Researcher: The antibody Fv covers a mostly helical surface, mixing acidic and hydrophobic patches, on a RinA-family phage transcriptional regulator from Weissella paramesenteroides.

The target sequence is: MTSKETATVAAWLRRYPELDVEIKRTEFELMVKRNETDENIGGGRMQNNNTHAFESTVIKVADDKKLNTLTHNQKTIRRMVGRESDEMQTLINELYFKRHTQETMVSLAIKFGVSRALLFRQRNAFFKRLYKRLLTEE

The starting design is: VH: EVKLVESGGGLVQPGGSLTLSCATSGFSISDARMYWVRQTPEKRLEWVAYIFTDSNLTYYSDAVKGRFTISRDNAKNTLFLQMSRLKSEDTAVYYCARREYSLRDYWGQGTSVTVSS VL: DVVMTQTPLSLPVSLGDQASISCRSSQSLQNSIGTAYLHWYLQKPGQSPKLLIYKASNRDSGVPDRFSGSGSGTDFTLKISRVEAEDLGVYFCSQSYIIPPVTFGGGTKLEIK

Backbone model:
């Protein structure tokens, strides 16, 4: 697993606690944009404006893709973390979900009674599985 | 079937020593996080000591740190609690328990320790 | 250490009544995906404590469905829909969020009026 892929997973996990808010904001923005587009399309006397309809369609598709990515990754993270052992759930919650943690990989390894190397391997294995299921940008 | 049986309790004078044993079966103690919990005469439950699968990793409550030692013999599937410099506050029923982080604590039936002059 | 506060300390009931026991923790026991590390034990007279409910709402094997657990964050409730004689004893809540240490509530004695 590359360092770029590891960083991508870490970024999504740190983003996870804010995803509910991001999704609701995106849904509201889409609602506002639809109302504006509907008013423009329905209100114009000159209707054969392919440029305006095209721009409205492109904005909707881009915004739908963003919403789809956010909701998919939220559901994926919830499902996949929830299937992990309690040690892994605690690790992800303490080191990635929390803004202000007092724990480190070292402190958790001590509390879980495992070597640091084993705990890093377990975390990396989970990151590899999660990366395969996340929608990532290309 | 998971089974834990404590033994070694009794009446001890203040300042005395006692070693509790916990015989286990139905699982390998080497793969388990084990601990001792005690129940005071007032019926409060208090953790005492933990030992993890690495025998060098142990934890003690502040009330017993420096006086009690948790250990195990993996070949005999047996957990121990060596208690020294006993105080009246140590009077309790002592339970050994298998701690699964995922929540299925299995407790023994307990062994009674009374510290009184 | 996480402090666990149970109420009431004593709960007298008649057989067939509903019973409700509260447990409050000094910090959240719930992670961001919704897993709560709060557990309930029943200690019947003359017995050791036995697991009843784990992770706030899951009944252990063989526990009747008249027992239900609920709650999140720092506030948790155990309910018994129809109290039977075999339900009498002391109920403890416990947390295992990050151990050591496990900590326990002070107990609630369910007893006949």
């Amino acid at each position: 697993m590359t360092s770029k892929e590891t960083a991508t997973v870490a970024a999504w996990l740190r983003r996870y606690p804010e995803l509910d808010v991001e999704i609701k904001r995106t849904e509201f923005e889409l609602m506002v944009k639809r109302n504006e587009t509907d008013e423009n399309i329905g209100g114009g006397r000159m209707q054969n404006n392919n440029t305006h309809a095209f721009e409205s369609t492109v904005i909707k598709v881009a915004d739908d893709k963003k919403l789809n990515t956010l909701t998919h990754n939220q559901k994926t993270i919830r499902r996949m973390v929830g299937r992990e052992s309690d040690e892994m759930q605690t690790l992800i919650n303490e080191l990635y979900f929390k803004r202000h943690t007092q724990e480190t990989m070292v402190s958790l390894a001590i509390k879980f009674g495992v070597s640091r190397a084993l705990l890093f391997r377990q975390r990396n294995a989970f990151f590899k599985r999660l990366y395969k299921r996340l929608l990532t940008e290309e | 079937e998971v089974k834990l049986v404590e033994s070694g309790g009794g009446l001890v004078q203040p300042g005395g020593s006692l070693t509790l044993s916990c015989a286990t079966s139905g699982f390998s103690i080497s793969d388990a996080r084990m601990y001792w919990v005690r129940q005071t005469p007032e019926k409060r439950l208090e953790w005492v000591a933990y030992i993890f699968t690495d025998s060098n990793l142990t934890y003690y409550s502040d009330a017993v740190k420096g006086r009690f030692t948790i250990s195990r013999d993996n070949a005999k599937n047996t957990l121990f609690l060596q208690m020294s410099r006993l105080k009246s506050e140590d009077t309790a029923v002592y339970y050994c328990a298998r701690r699964e982080y995922s929540l299925r604590d299995y407790w023994g039936q307990g062994t009674s320790v009374t510290v009184s002059s | 250490d996480v402090v666990m506060t149970q109420t009431p300390l004593s709960l007298p009931v008649s057989l067939g009544d509903q019973a409700s026991i509260s447990c409050r923790s000094s910090q959240s026991l719930q992670n961001s995906i919704g897993t709560a590390y709060l557990h309930w034990y029943l200690q019947k007279p003359g017995q050791s404590p036995k697991l009843l409910i784990y992770k706030a709402s899951n009944r252990d094997s063989g526990v009747p469905d008249r027992f239900s657990g609920s709650g999140s964050g720092t506030d948790f409730t155990l309910k018994i829909s129809r109290v039977e004689a075999e339900d009498l004893g002391v109920y403890f809540c416990s947390q295992s969020y990050i151990i050591p240490p496990v900590t326990f509530g002070g107990g609630t004695k369910l007893e006949i009026k």

Modeller: All structures and binding outcomes here are computed, with nothing measured. Numbering runs sequentially along each chain. Each variant is compared with the baseline, the best design so far.

Researcher: Light-chain Ile99 only grazes target Lys111. Would Ile99Thr bind better or worse?

Modeller: Far worse, by prediction, with no reliable binding pose. So faint a contact doesn't explain that; perhaps isoleucine supports its loop's shape.

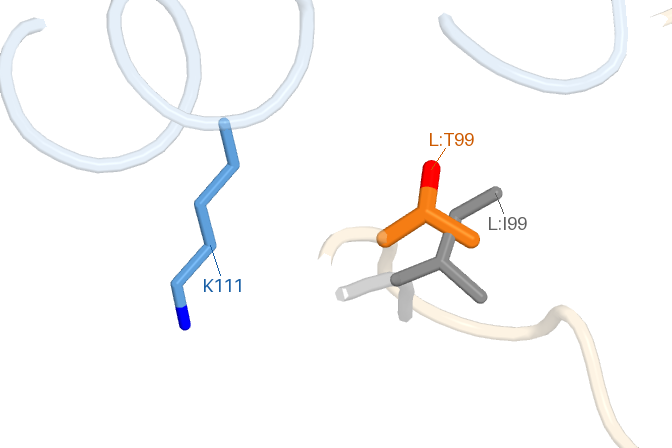
Light-chain Ile99Thr beside target Lys111, with the old side chain gray, the new one orange and target residues blue. Throughout, dashed lines are the polar contacts of just the one model drawn; some don't hold up in repeat predictions, and the text doesn't count them.

Researcher: Heavy-chain Asp54 brushes target Gly113, while light-chain Tyr37 hydrogen-bonds to target Asp86, and light-chain Tyr97 to target Asn93 and Glu94. Does heavy-chain Asp54Asn + light-chain Tyr37Arg + light-chain Tyr97Asn gain affinity?

Modeller: No, predicted affinity falls sharply, and the placement becomes uncertain. Removing two bonding tyrosines is a plausible cause, but the swaps can't be separated.

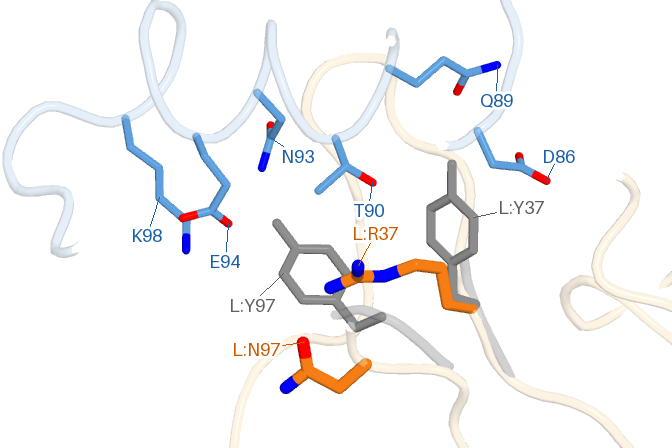
Light-chain Tyr37Arg and Tyr97Asn, overlaid on the baseline pose near target Asp86, Asn93 and Glu94.

Researcher: Heavy-chain Tyr59 bonds to target Ile110's backbone, and light-chain Ile33 nestles against target Tyr16, Arg78, Val81 and Phe97. Is heavy-chain Tyr59Met + light-chain Ile33Phe + light-chain Ile99Asp a good idea?

Modeller: A bad one; modelled binding drops steeply, leaving no trustworthy pose. Losing a hydroxyl, enlarging a packed side chain and adding a charge could each contribute.

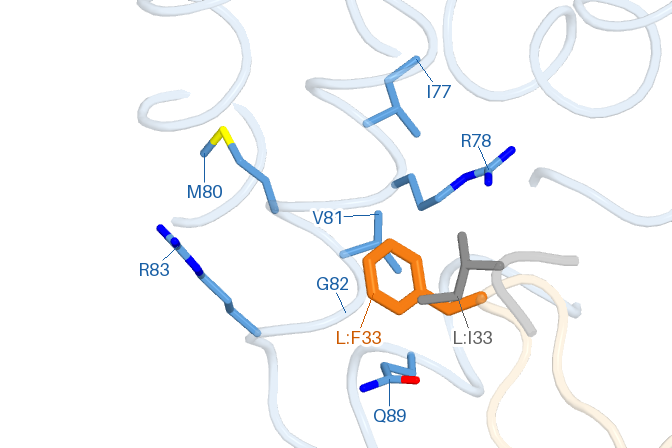
Light-chain Ile33Phe, overlaid on the baseline pose near target Arg78 and Val81.

Researcher: Heavy-chain Tyr101 skims target Asp86 and Glu87. How would you describe the impact of Tyr101Asn?

Modeller: Positive, the prediction says, so this becomes the baseline. Asparagine hydrogen-bonds to target Asp86's backbone. A smaller polar residue may fit this acidic edge better than a barely engaged ring.

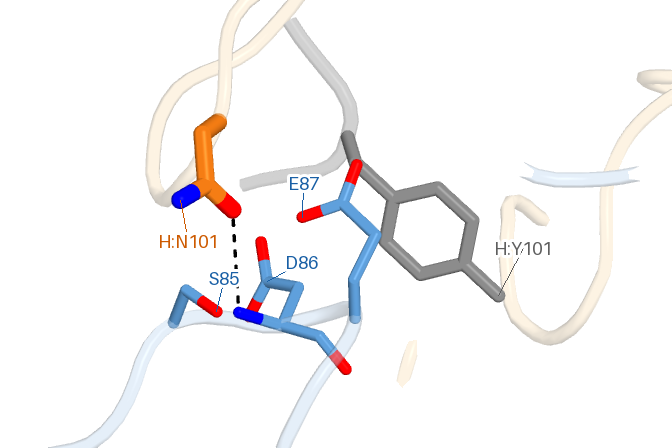
Heavy-chain Tyr101Asn near target Asp86 and Glu87, with the earlier binder overlaid on the new pose.

Researcher: Is light-chain Ile33Phe alone better or worse, at that pocket around target Tyr16 and Val81?

Modeller: Much worse in the model, which finds no dependable pose. The pocket probably lacks room for a rigid ring. This swap could have been enough to sink the earlier triple.

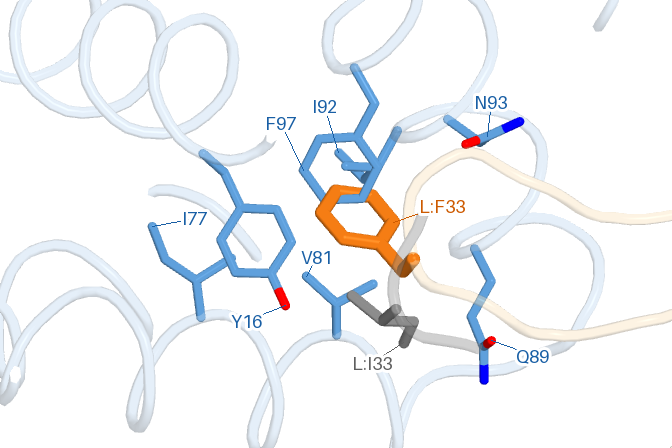
Light-chain Ile33Phe, overlaid on the baseline pose near target Tyr16, Val81 and Phe97.

Researcher: Light-chain Lys55 forms a salt bridge with target Asp86. Does Lys55Ile raise affinity?

Modeller: No, it is expected to reduce it greatly, and no convincing pose remains. Isoleucine cannot pair with a carboxylate, which suggests that the bridge matters.

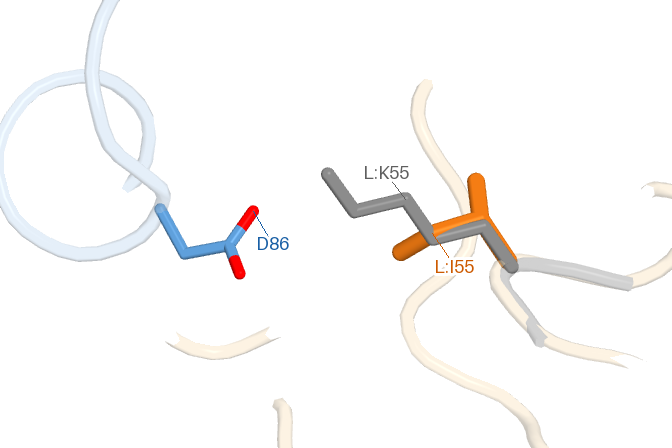
Light-chain Lys55Ile, overlaid on the baseline pose beside target Asp86.

Researcher: Heavy-chain Phe52 rests against target Lys111 and Gly113. Is Phe52Asn a good or bad idea?

Modeller: Neither, really. Predicted binding holds about steady, and the baseline stays. Asparagine leaves target Lys111 but still touches Gly113 and bonds to its backbone, perhaps making up for the lost packing.

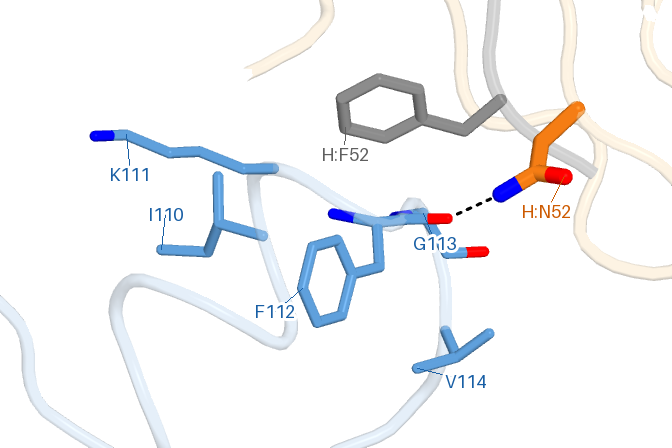
Heavy-chain Phe52Asn near target Lys111, Phe112 and Gly113.

Researcher: Heavy-chain Ser102's backbone bonds to target Asp86. Light-chain Ser32 bonds to target Asn93 and touches Tyr16 and Phe97; light-chain Ile98 lies against target Thr90, Glu94, Glu103 and Lys111. What is the impact of heavy-chain Ser102Phe + light-chain Ser32Val + light-chain Ile98Val?

Modeller: Negative, by prediction. Heavy-chain Phe102 touches target Asp86 without bonding. Light-chain Val32 reaches target Pro17 but loses the side-chain bond to Asn93, and light-chain Val98 retains only target Thr90. The unchanged light-chain Tyr97 also loses contacts with target Thr90 and Glu94. The cost may be spread across these losses.

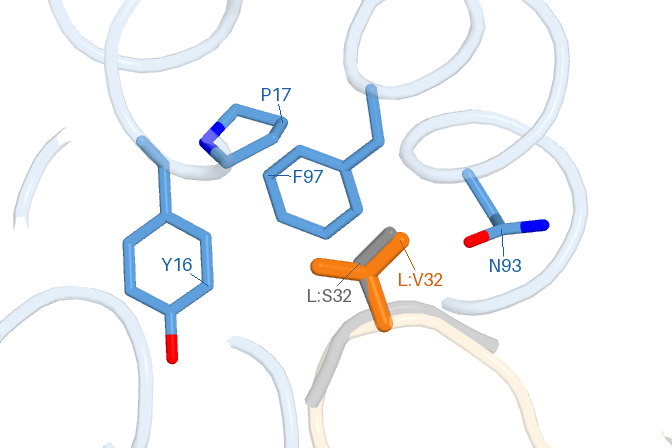
Light-chain Ser32Val near target Tyr16, Pro17, Asn93 and Phe97.

Researcher: Take the ring by target Lys111, the asparagine bonded to target Asp86 and the pocket isoleucine. Is heavy-chain Phe52Tyr + heavy-chain Asn101Gly + light-chain Ile33Val better or worse?

Modeller: Better, as computed, and all three carry forward. Heavy-chain Tyr52 bonds to target Lys111's backbone and lies along Lys111, Phe112 and Gly113. Light-chain Val33 keeps the same pocket partners. Heavy-chain Gly101 makes no lasting contact, but neighbouring Ser102 gains a hydrogen bond to target Asp86. No swap earns the credit alone, though the asparagine's bond appears dispensable.

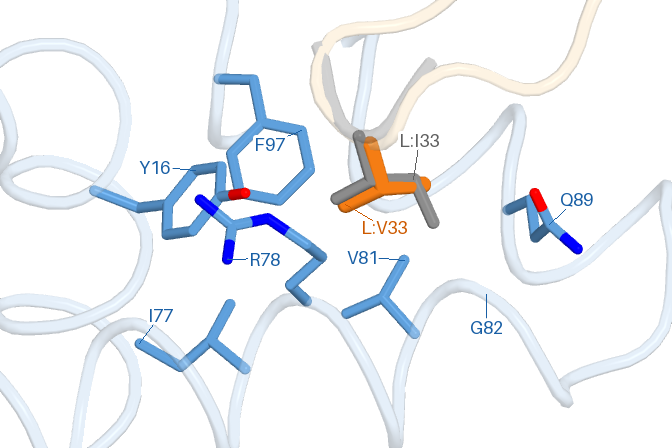
Light-chain Ile33Val among target Tyr16, Arg78, Val81 and Phe97.

Researcher: Light-chain Tyr97 contacts and hydrogen-bonds to target Thr90 and Glu94, and also bonds to Asn93. Does Tyr97Arg gain affinity?

Modeller: No, predicted affinity plunges, with no credible pose. Arginine might seem to suit a glutamate, but it probably cannot reproduce the ring's packing and the hydroxyl's placement.

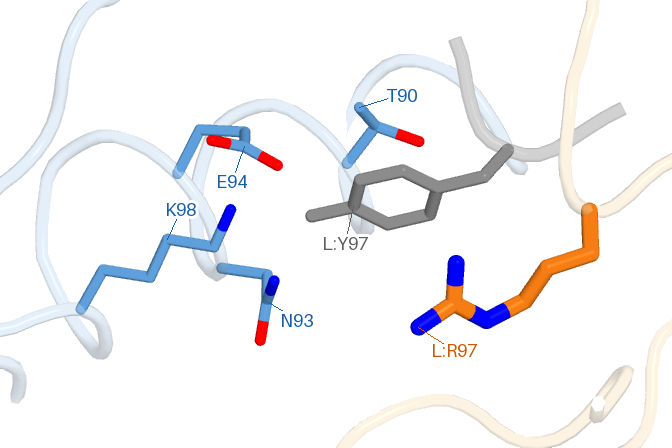
Light-chain Tyr97Arg near target Thr90, Asn93 and Glu94.

Researcher: Light-chain Val33 sits against target Tyr16, Arg78, Val81 and Phe97. Is Val33Tyr a good idea?

Modeller: A bad one; expected binding drops heavily and the pose is unresolved. As with phenylalanine, the ring seems too bulky.

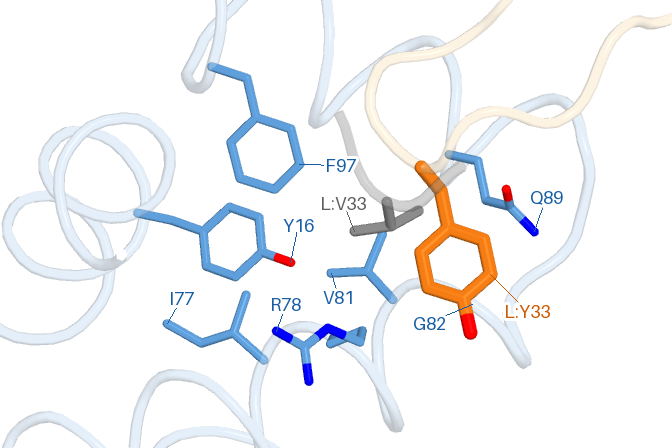
Light-chain Val33Tyr among target Tyr16, Arg78, Val81 and Phe97.

Researcher: Heavy-chain Ser102 and light-chain Lys55 both hold target Asp86, while light-chain Tyr97 spans target Thr90, Asn93 and Glu94. How would you describe heavy-chain Ser102Arg + light-chain Lys55Thr + light-chain Tyr97Ile?

Modeller: Strongly negative in the prediction, without a settled pose. Blame can't be assigned, but both light-chain positions have already proved sensitive to single swaps.

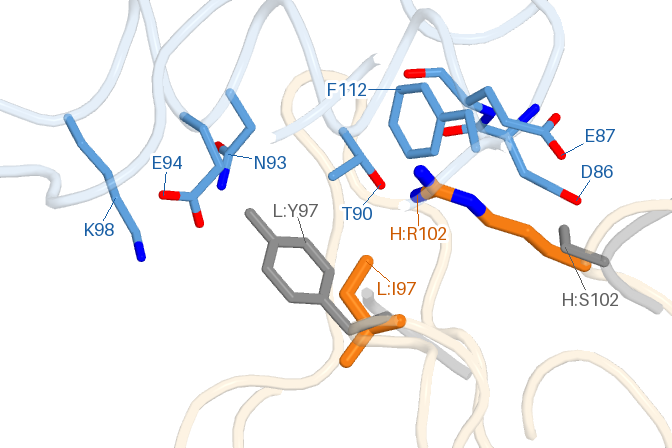
Heavy-chain Ser102Arg and light-chain Tyr97Ile, overlaid on the baseline pose near target Asp86, Asn93 and Glu94.

Researcher: Light-chain Ser32 touches target Tyr16 and Phe97, and its backbone bonds to target Asn93. Would Ser32Tyr bind better or worse?

Modeller: Better, the model predicts, making it the new baseline. Tyrosine keeps those contacts, reaches target Pro17 and Lys98, and adds a backbone hydrogen bond with Tyr16. Valine also reached Pro17, but the ring covers more surface, which probably helps.

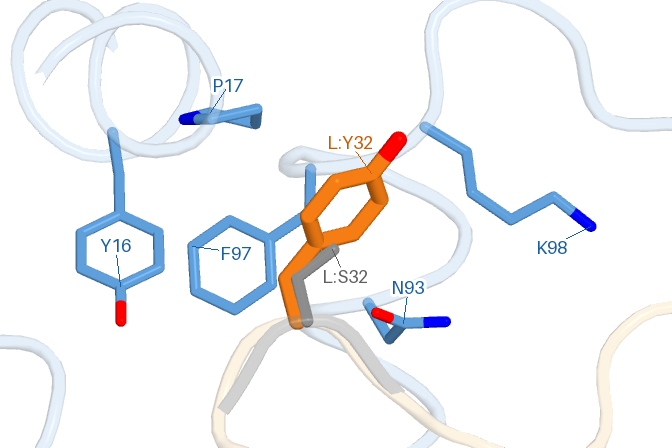
Light-chain Ser32Tyr near target Tyr16, Pro17, Phe97 and Lys98.

Researcher: Heavy-chain Tyr52 lies along target Lys111, Phe112 and Gly113, bonding to Lys111's backbone. Does Tyr52Glu improve affinity?

Modeller: No, computed affinity is far lower. Glutamate touches only target Gly113, and heavy-chain Tyr59 stops packing against target Ile110. Since asparagine was tolerated, losing the ring is unlikely to be the whole reason. A negative charge probably suits the backbone carbonyls at this helix end poorly.

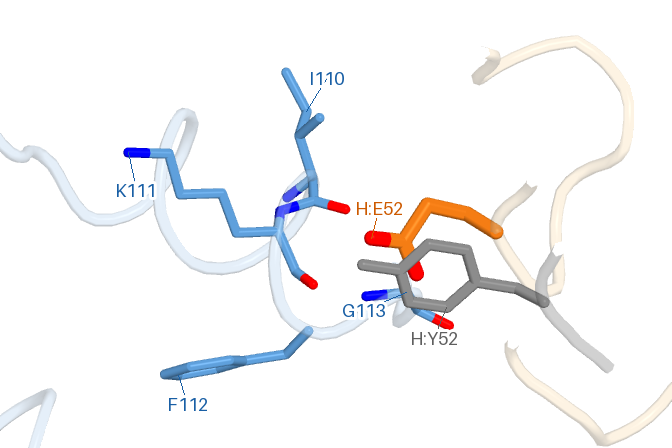
Heavy-chain Tyr52Glu near target Ile110, Lys111, Phe112 and Gly113.

Researcher: Which design comes out best overall?

Modeller: The one carrying heavy-chain Phe52Tyr + Tyr101Gly and light-chain Ser32Tyr + Ile33Val. It is predicted to bind far better than the start, with a confidently modelled interface.

Its sequence is: VH: EVKLVESGGGLVQPGGSLTLSCATSGFSISDARMYWVRQTPEKRLEWVAYIYTDSNLTYYSDAVKGRFTISRDNAKNTLFLQMSRLKSEDTAVYYCARREGSLRDYWGQGTSVTVSS VL: DVVMTQTPLSLPVSLGDQASISCRSSQSLQNYVGTAYLHWYLQKPGQSPKLLIYKASNRDSGVPDRFSGSGSGTDFTLKISRVEAEDLGVYFCSQSYIIPPVTFGGGTKLEIK

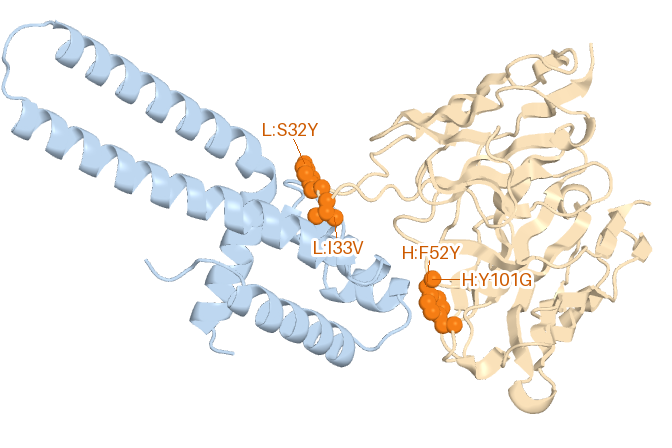
The whole final complex, with the target pale blue, the binder pale orange and side chains differing from the start as orange spheres.

Researcher: What does this target want from a binder?

Modeller: The predictions favor charged and hydrogen-bonding partners along its acidic stretch: light-chain Lys55, light-chain Tyr37 and heavy-chain Ser102 at target Asp86, and light-chain Tyr97 at target Asn93 and Glu94, with light-chain Ile98 packed alongside. Heavy-chain Arg33 pairs with target Glu87, and light-chain Asn31 and Thr35 bond to target Gln89, though those three go untested.

Around target Tyr16 and Phe97, they favor a tyrosine at light-chain 32 but a compact, branched hydrophobic residue at light-chain 33. Heavy-chain tyrosines 52 and 59 suit the backbone near target Ile110 and Lys111, and heavy-chain 101 seems best kept small.

They disfavor rings at light-chain 33, glutamate at heavy-chain 52, and replacing light-chain Lys55, Tyr97 or even the barely contacting Ile99.